# Fitting an antibody to a bacterial toxin

A phenylalanine lies on a strand of our target, a bacterial toxin, offering its ring amid leucines and valines. Charged side chains on helices and loops make up much of the rest of the site. What should an antibody set against such a surface?

The target sequence: MDPVILGSARKHGISDDDMLHAYRNPIRVFDLDDLIMLVGPDESARLVEIGVAGSEGVDFIVHAMTARRRFLE

The starting antibody Fv: VH: QVQLQESGPGLVKPSQTLSLTCSFSGFSLSAILNGVGWIRQPSGKGLEWLAHIDYNDDKDYNPSLKSRLTISKDTSKNQVSLKITSVTAADTAVYFCAHNDLRRLDIYYWGQGTLVTVSS VL: DIQMTQSTSSLSASVGDRVTITCRASQSISKNLNWYQQKPGKAVKLLIYYSSYLGSGVPSRFSGSGSGTDYTLTISSLQQEDFATYFCQQGYSLPLTFGQGTKLEIK

Co-folded model of the target and the binder:
Amino acid sequence: MDPVILGSARKHGISDDDMLHAYRNPIRVFDLDDLIMLVGPDESARLVEIGVAGSEGVDFIVHAMTARRRFLE
Amino acid sequence: QVQLQESGPGLVKPSQTLSLTCSFSGFSLSAILNGVGWIRQPSGKGLEWLAHIDYNDDKDYNPSLKSRLTISKDTSKNQVSLKITSVTAADTAVYFCAHNDLRRLDIYYWGQGTLVTVSS
Amino acid sequence: DIQMTQSTSSLSASVGDRVTITCRASQSISKNLNWYQQKPGKAVKLLIYYSSYLGSGVPSRFSGSGSGTDYTLTISSLQQEDFATYFCQQGYSLPLTFGQGTKLEIK
């Protein structure tokens, strides 16, 4: 099932297509108390972080931006 | 349980700076993807979103008002402040603060609001 | 800015009526639409999020629908406590914007 993208995820200028590419191709996954942070490439192979929350059996992308250092280790 | 309480001066004279404080409990602005925003409702008008600040100190302002707005937080005191400079009668409104936690989607918990009147 | 329009500012109805309130966005908002209830002296209450999902503790007589630019809130059988002002809010992009509100009054 495709995730739902919220307006909060668009705040930092990551396109919907780039968010979905990273969502489908995560290289790291962090469990952050009711939030899953994914790190994955955008369509240009740049690393982005994708915050995912679940509701009603649906994944919502609530946050997206260029991956911060804490998620790159 | 999330609770928010607005406090403000009640009455402000034109050209002065309006200062508002949101005191809250039941969440922390140190928690990831938590935030507090400000919305106002001028008399006889609809709701107008003003500003938002999150746990990471990311600040967003309504572009129509951005030159007059300053939002800030004090995480240790569980407070968020909003300043509006150079007020006019058009700034008379009920002012609300509201909390969102993106881990629980973009759903806002609202305070009760505080009336601010700009009058000579 | 995305403008949200509720074409009806006031609506009179009786207990037991089916009521529909509409909201139109100036561009597609991809179901990023919330409905809120406002009563004097009470906190604003979320009713519907993401166009059609029911908020926690909200009675099932409330429902939402819509996509693109056109959205509706429906109350299937109006109760005495439902007389309030209802407004929509888009969350697609900043600034967040609200409809002007529809006041639901007792007939």
């Amino acid at each position: 099932m495709d995730p739902v993208i919220l307006g909060s995820a668009r705040k930092h200028g990551i396109s919907d297509d780039d968010m979905l590419h990273a969502y489908r191709n995560p290289i790291r996954v962090f469990d952050l108390d009711d939030l899953i942070m994914l790190v994955g490439p955008d369509e240009s192979a740049r690393l982005v972080e994708i915050g995912v929350a679940g509701s009603e059996g649906v994944d919502f992308i609530v946050h997206a931006m260029t991956a911060r250092r804490r998620f790159l280790e | 349980q999330v609770q928010l309480q607005e406090s403000g001066p009640g009455l402000v004279k034109p050209s002065q700076t309006l200062s508002l404080t949101c005191s809250f409990s039941g969440f922390s602005l140190s928690a990831i993807l938590n935030g507090v925003g400000w919305i106002r409702q001028p008399s006889g008008k609809g709701l107008e979103w003003l500003a938002h600040i999150d746990y990471n100190d990311d600040k967003d302002y309504n572009p129509s008002l951005k030159s007059r707005l300053t939002i800030s937080k004090d995480t240790s005191k569980n407070q968020v402040s909003l300043k509006i400079t150079s007020v006019t009668a058009a700034d008379t409104a009920v002012y609300f603060c509201a909390h969102n936690d993106l881990r629980r989607l973009d759903i806002y918990y609202w305070g009760q609001g505080t009336l601010v009147t700009v009058s000579s | 800015d995305i403008q949200m329009t509720q074409s009806t500012s006031s609506l009179s109805a009786s207990v037991g009526d089916r009521v529909t309130i509409t909201c139109r966005a100036s561009q597609s908002i991809s179901k990023n639409l919330n409905w809120y209830q406002q009563k004097p002296g009470k906190a604003v209450k979320l009713l519907i999020y993401y166009s059609s999902y029911l908020g926690s503790g909200v009675p099932s007589r409330f429902s939402g629908s819509g996509s693109g630019t056109d959205y509706t809130l429906t109350i299937s059988s109006l109760q005495q406590e439902d007389f309030a002002t209802y407004f929509c809010q888009q969350g697609y992009s900043l600034p967040l914007t609200f409809g002007q509100g529809t006041k639901l009054e007792i007939k």

All structures and binding outcomes here come from computation, and none is measured. HC and LC mark the binder's heavy and light chains, each numbered sequentially. Every mutant is built on the working design, the best so far, and compared with it.

## 1. HC Asp54 and Asn56

What should we expect from HC Asp54 to Tyr with HC Asn56 to Tyr? Binding is expected to diminish greatly.

In CDR-H2, HC Asp54 only grazes target Lys11, and HC Asn56 only grazes target Arg68. The mutant cannot be placed reliably on the toxin, so we have no new contacts to inspect. Perhaps the loop cannot house two large rings. We keep the starting design.

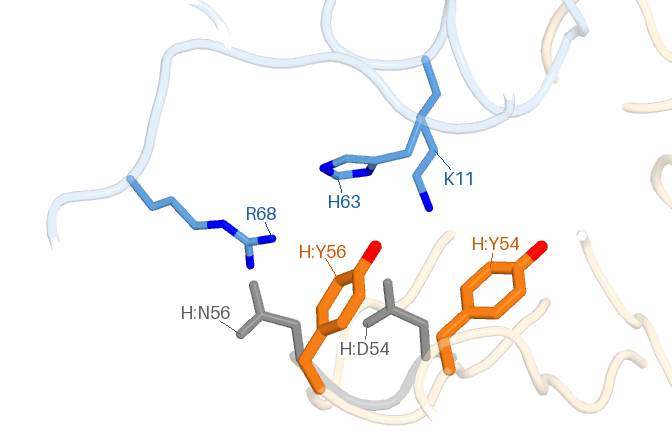
HC Asp54 to Tyr and Asn56 to Tyr, with old side chains in gray, new ones in orange, and target Lys11, His63 and Arg68 in blue. In every panel, a dashed line is a polar contact in that particular model; the text goes by what most predictions agree on, which may be fewer bonds.

## 2. HC Tyr55 and Asp58

Is HC Tyr55 to Asn with HC Asp58 to Leu worth synthesizing for tighter binding? No, it is predicted to bind far worse.

These CDR-H2 residues make hydrogen bonds, HC Tyr55 to target Arg68 and HC Asp58 to target His12. No trustworthy complex emerges for the mutant. A leucine side chain cannot hydrogen-bond and asparagine has less reach than tyrosine, so either edit could be responsible. Neither is kept.

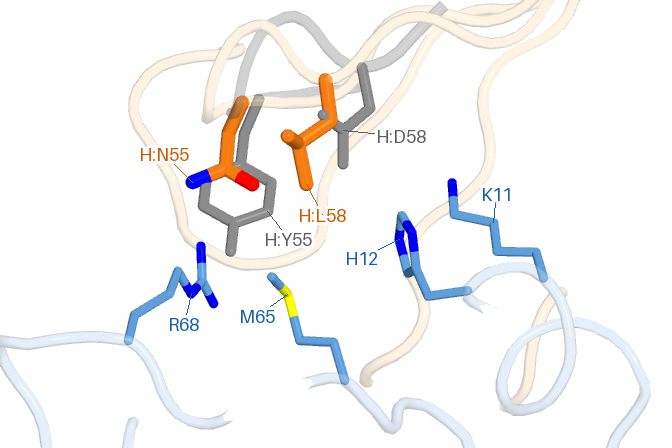
HC Tyr55 to Asn and Asp58 to Leu, with target Lys11, His12, Met65 and Arg68.

## 3. HC Leu33 and Arg103

Should we avoid HC Leu33 to Val with HC Arg103 to Tyr? Yes, predicted binding drops steeply.

HC Leu33 in CDR-H1 rests against target Leu35 and His63, while HC Arg103 in CDR-H3 lies along target Asp34 and Leu35. How the mutant would sit is uncertain. Valine shortens a hydrophobic contact and tyrosine removes a positive charge beside an acidic loop, both plausible costs. We discard the pair.

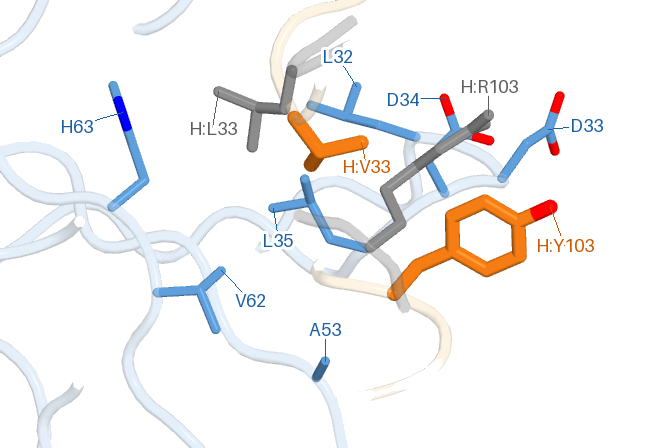
HC Leu33 to Val and Arg103 to Tyr, with target Asp33, Asp34, Leu35 and His63.

## 4. HC Tyr55 and Leu105, LC Asn32

How should affinity change with HC Tyr55 to Gln, HC Leu105 to Phe and LC Asn32 to Tyr? A large decrease is predicted.

Beforehand, HC Tyr55 bonds to target Arg68, HC Leu105 in CDR-H3 meets target Leu6 and Phe60, and LC Asn32 in CDR-L1 hydrogen-bonds to the backbone of target Gly7. Without a dependable structure for the mutant, we cannot say which disturbance matters most. The working design stands.

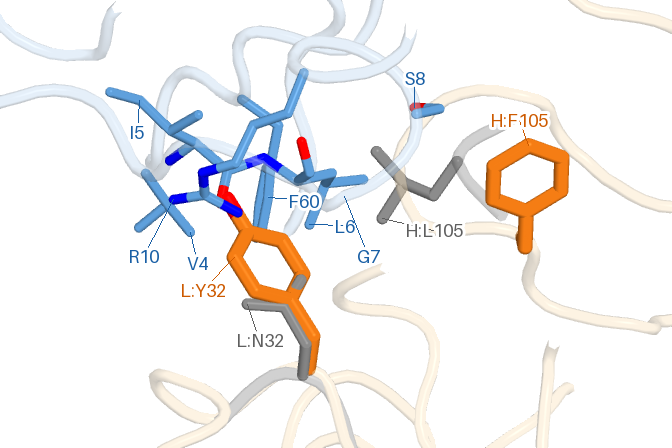
LC Asn32 to Tyr and HC Leu105 to Phe, overlaid on the earlier design's pose beside target Leu6, Gly7 and Phe60.

## 5. HC Leu33 and LC Gly91

What is the likely effect of HC Leu33 to Trp with LC Gly91 to Phe? They are expected to diminish binding.

The tryptophan retains target Leu35 and His63, reaches Leu32 and Met37, and hydrogen-bonds to the Leu32 backbone. In CDR-L3, the phenylalanine keeps a backbone bond to target Gly7 and adds contact with Leu6. Neighbouring residues gain contacts too.

Elsewhere, however, HC Tyr55 loses target Arg68, HC Leu102 loses target Ser8, and LC Asn32 loses target Gly7. The added bulk may shift the binder at the expense of existing contacts. We keep neither edit.

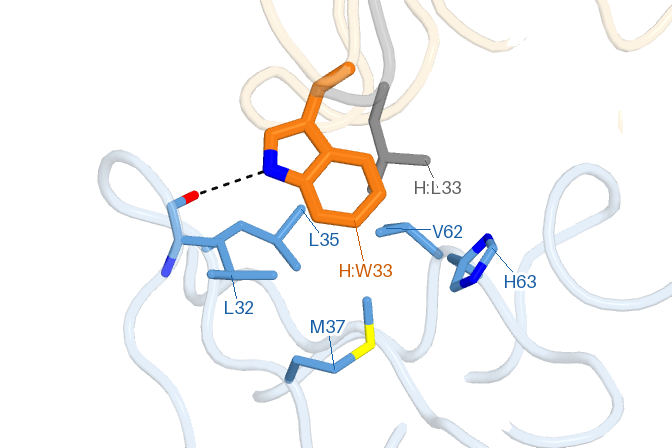
HC Leu33 to Trp, with target Leu32, Leu35, Met37 and His63.

## 6. HC Arg104, LC Ser30 and Asn32

Is a mutant with HC Arg104 to His, LC Ser30 to Arg and LC Asn32 to Asp worth making? Probably yes, since it is predicted to bind better.

LC Ser30 in CDR-L1 has no stable partner, whereas arginine reaches target Asp16 to form a salt bridge, despite the like charge of target Arg10 nearby. LC Asp32 preserves the bond to target Gly7. In CDR-H3, HC His104 exchanges a salt bridge with target Asp34 for a hydrogen bond and packing.

The new bridge is a tempting explanation, though it is not tested alone. All three edits enter the working design.

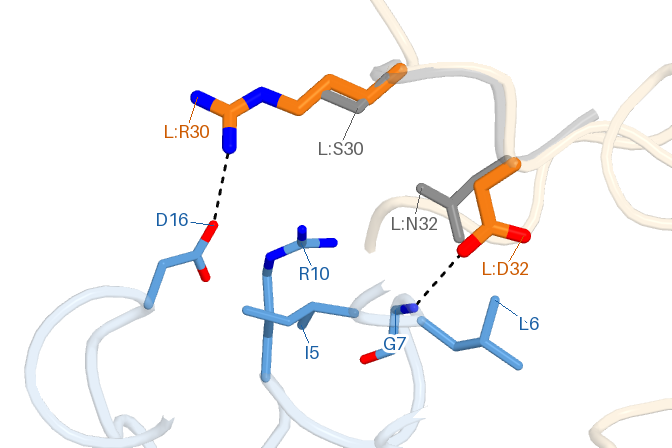
LC Ser30 to Arg and Asn32 to Asp, with target Gly7, Arg10 and Asp16.

## 7. HC Asn34 and His104, LC Asp32

Should we steer clear of HC Asn34 to Thr combined with HC His104 to Arg and LC Asp32 to Asn? Yes, modelled binding drops.

HC position 34, in CDR-H1, has no lasting contact either way. HC Arg104 regains its bridge to target Asp34, LC Asn32 still bonds to target Gly7, and LC Tyr53 slips off target Glu56. LC Arg30 is still present, which hints that its two companion edits contribute, although the threonine clouds that inference. The working design is unchanged.

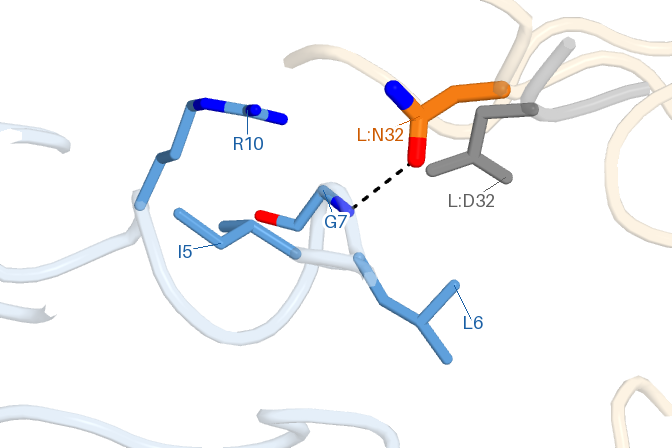
LC Asp32 to Asn, with target Ile5, Leu6, Gly7 and Arg10.

## 8. HC Leu102, LC Tyr49 and Tyr92

What happens to affinity with HC Leu102 to Met, LC Tyr49 to His and LC Tyr92 to Asp? We expect a large decrease.

In CDR-H3, methionine holds target Val62 but lets go of Ser8. The framework residue LC Tyr49 hydrogen-bonds to target Ser55, whereas histidine merely brushes target Phe60. In CDR-L3, aspartate replaces packing against target Arg10 with a salt bridge.

That bridge, even with gains such as a bond from HC Asn56 to target Arg68, apparently cannot repay the losses. None of the edits goes forward.

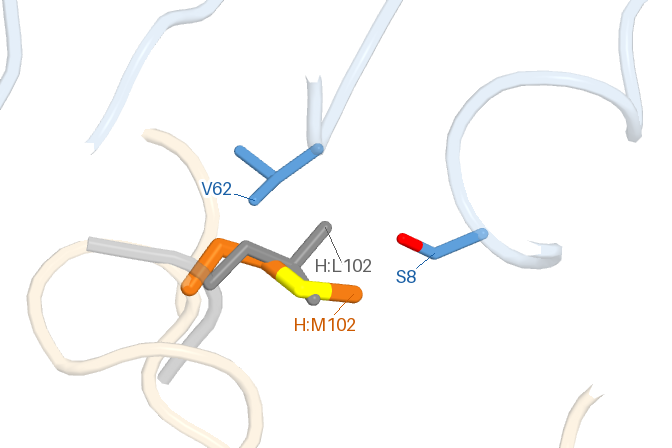
HC Leu102 to Met, with target Ser8 and Val62.

## 9. HC His104 and LC Gly91

What do HC His104 to Ser and LC Gly91 to Asp do to binding? They are expected to weaken it.

Serine loses histidine's hydrogen bond and packing with target Asp34, probably for lack of reach. LC Gly91 by now only skims target Gly7 and Ser8, and aspartate does the same, adding a charge without a partner. HC Asn56 gains a bond to target Arg68, seemingly too little to compensate. We leave both edits behind.

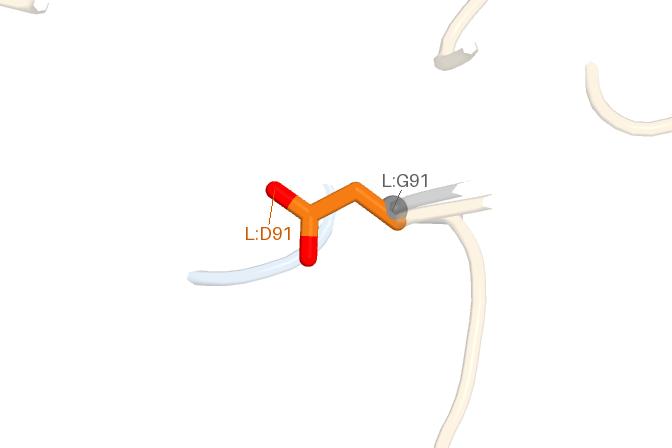
LC Gly91 to Asp, with no target residue near enough to draw.

## 10. HC Asp58 and Arg103

Would you synthesize HC Asp58 to Glu with HC Arg103 to Tyr for tighter binding? Better not, as predicted binding is far worse.

In the working design, HC Asp58 bridges to target Lys11 and bonds to His12, while HC Arg103 leans on target Asp34 and Leu35. The mutant finds no convincing placement. Tyrosine at HC 103 also appears in mutant 3, which makes it a suspect without proving the case. We set this pair aside.

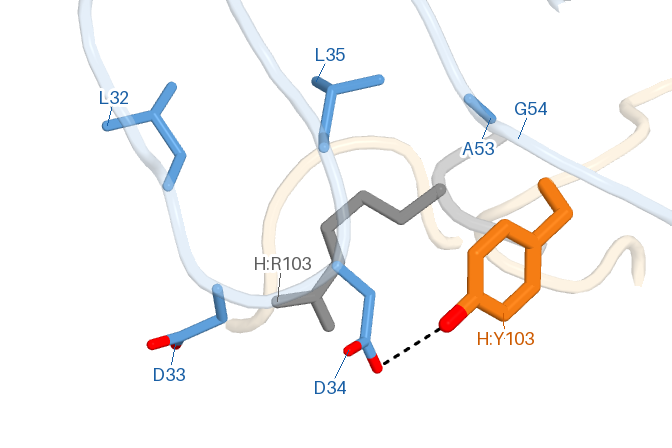
HC Arg103 to Tyr, with target Leu32, Asp33, Asp34 and Leu35.

## 11. HC Asn56 and Asp58

Should HC Asn56 to Ala with HC Asp58 to Glu be avoided? No, the pair boosts predicted binding.

Alanine, like asparagine, hardly meets target Arg68. Glutamate keeps the salt bridge to target Lys11 and the hydrogen bond to His12, and now also packs against both, plausibly thanks to its extra methylene. Both edits join the working design. Since glutamate is acceptable here, suspicion in mutant 10 falls more heavily on the tyrosine.

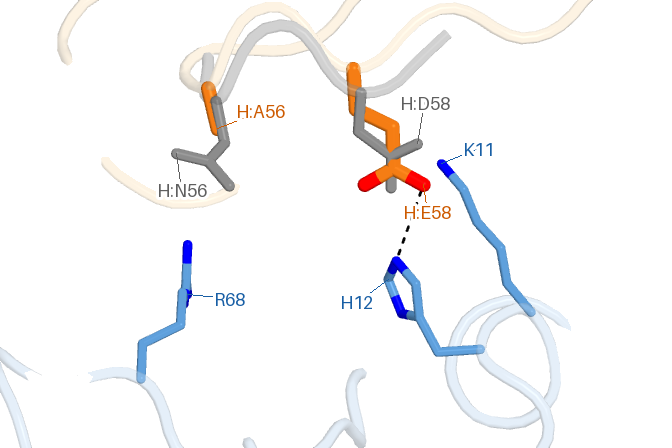
HC Asn56 to Ala and Asp58 to Glu, with target Lys11, His12 and Arg68.

## 12. HC Ala31 and Ile107

What affinity change should follow HC Ala31 to Thr with HC Ile107 to Arg? An increase is predicted.

Neither position, in CDR-H1 and CDR-H3 respectively, touches the target consistently before or after, so the contacts do not explain this result. We carry both edits forward.

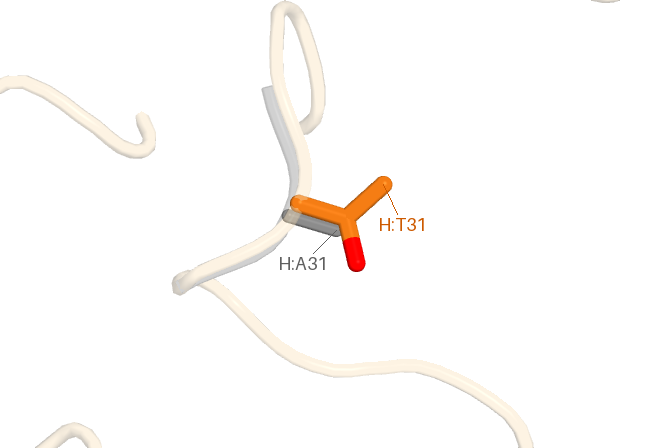
HC Ala31 to Thr, with no target residue close enough to show.

## 13. LC Asp32, Gly91 and Tyr92

What effect would you expect from LC Asp32 to Lys, LC Gly91 to Ala and LC Tyr92 to Arg? Computed binding falls sharply.

The original residues bond to the target Gly7 backbone, skim Gly7 and Ser8, and rest on Arg10, respectively. The mutant yields no reliable complex. Removing an acid and adding two positive charges near target Arg10 may well cause repulsion. We retain the working design.

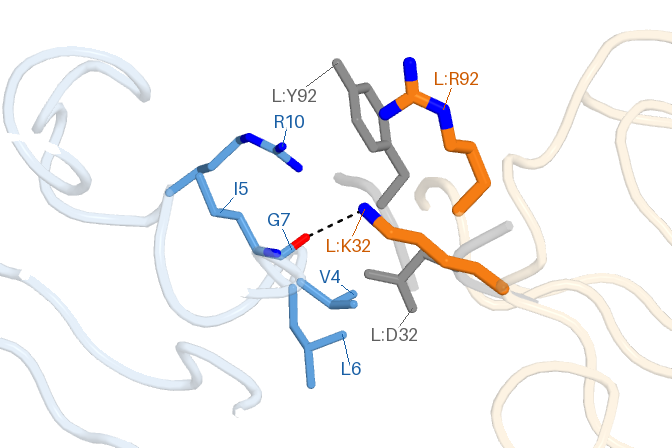
LC Asp32 to Lys and Tyr92 to Arg, with target Leu6, Gly7 and Arg10.

## 14. HC Ala56 and Leu105, LC Tyr53

Is it worth making HC Ala56 to Leu, HC Leu105 to Phe and LC Tyr53 to Arg together? No, this mutant is predicted to bind worse.

HC Leu56 now presses on target Arg68. HC Phe105 keeps target Leu6, Phe60 and Val62 and adds Ala53 and Ser55. In CDR-L2, where tyrosine lies against target Glu56 and Phe60, LC Arg53 bridges to Glu56, bonds to the Ser55 backbone and contacts Val58 and Phe60.

These richer contacts do not account for the decline. Crowding or the cost of burying charge might. We adopt none of the edits.

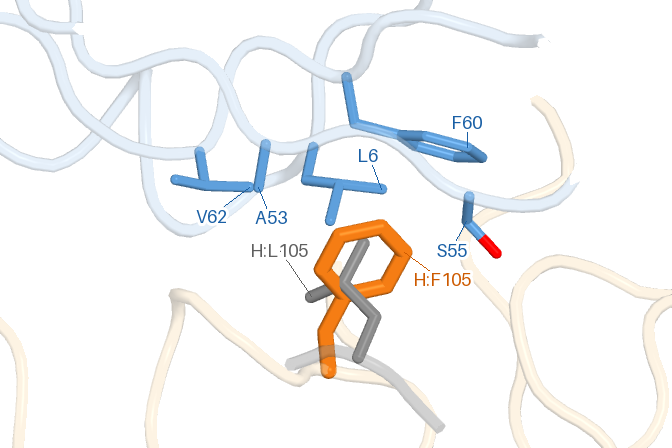
HC Leu105 to Phe, with target Leu6, Ala53, Ser55, Phe60 and Val62.

## 15. HC Leu105, LC Arg30 and Tyr50

Should we avoid HC Leu105 to Ile with LC Arg30 to Lys and LC Tyr50 to Leu? Not necessarily, as predicted binding is about the same.

HC Ile105 loses target Val62 and LC Leu50, in CDR-L2, loses target Val4, yet both still cover Leu6 and Phe60. LC Lys30 preserves the bridge to target Asp16, while LC Tyr53 loses target Glu56. Conserving the central packing and the charge may be enough. With no gain, the working design stays.

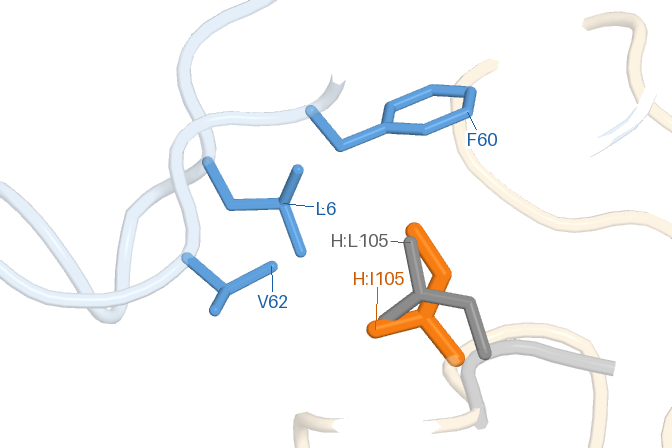
HC Leu105 to Ile, with target Leu6, Phe60 and Val62.

## What does this target want?

The best design is mutant 12, predicted to bind far better than the start. It carries HC Ala31 to Thr, Asn56 to Ala, Asp58 to Glu, Arg104 to His and Ile107 to Arg, with LC Ser30 to Arg and Asn32 to Asp.

Its sequence: VH: QVQLQESGPGLVKPSQTLSLTCSFSGFSLSTILNGVGWIRQPSGKGLEWLAHIDYADEKDYNPSLKSRLTISKDTSKNQVSLKITSVTAADTAVYFCAHNDLRHLDRYYWGQGTLVTVSS VL: DIQMTQSTSSLSASVGDRVTITCRASQSIRKDLNWYQQKPGKAVKLLIYYSSYLGSGVPSRFSGSGSGTDYTLTISSLQQEDFATYFCQQGYSLPLTFGQGTKLEIK

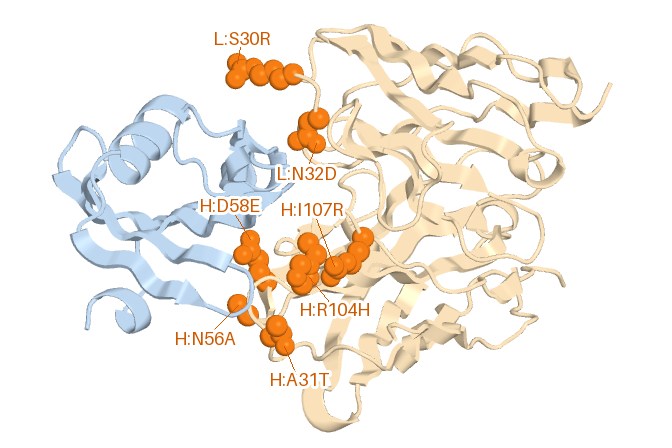
The whole final complex, with the target in pale blue, the binder in pale orange, and side chains that differ from the start as orange spheres.

The predictions favor medium-sized aliphatic side chains over the target's strands: HC Leu33 on Leu35 and His63, HC Leu102 on Val62, and HC Leu105 on Leu6 and Phe60. LC Tyr50 and Tyr53 also cover target Phe60, and LC Tyr49 bonds to target Ser55. Isoleucine at HC 105 and leucine at LC 50 appear tolerable.

Around that patch, they favor complementary polar groups. Acidic HC Glu58 and Asp60 meet target Lys11, a long basic side chain at LC 30 reaches target Asp16, and HC Arg103 and His104 engage target Asp33 and Asp34. HC Tyr55 bonds to target Arg68, LC Asp32 bonds to target Gly7, and LC Tyr92 covers target Arg10.

They disfavor combinations that crowd CDR-H2 with rings, replace HC Tyr55 or Arg103, enlarge LC Gly91, put aromatics at HC 33 or 105, or place positive charges at LC 32 and 92. Because these edits all come in groups, each individual preference remains an inference.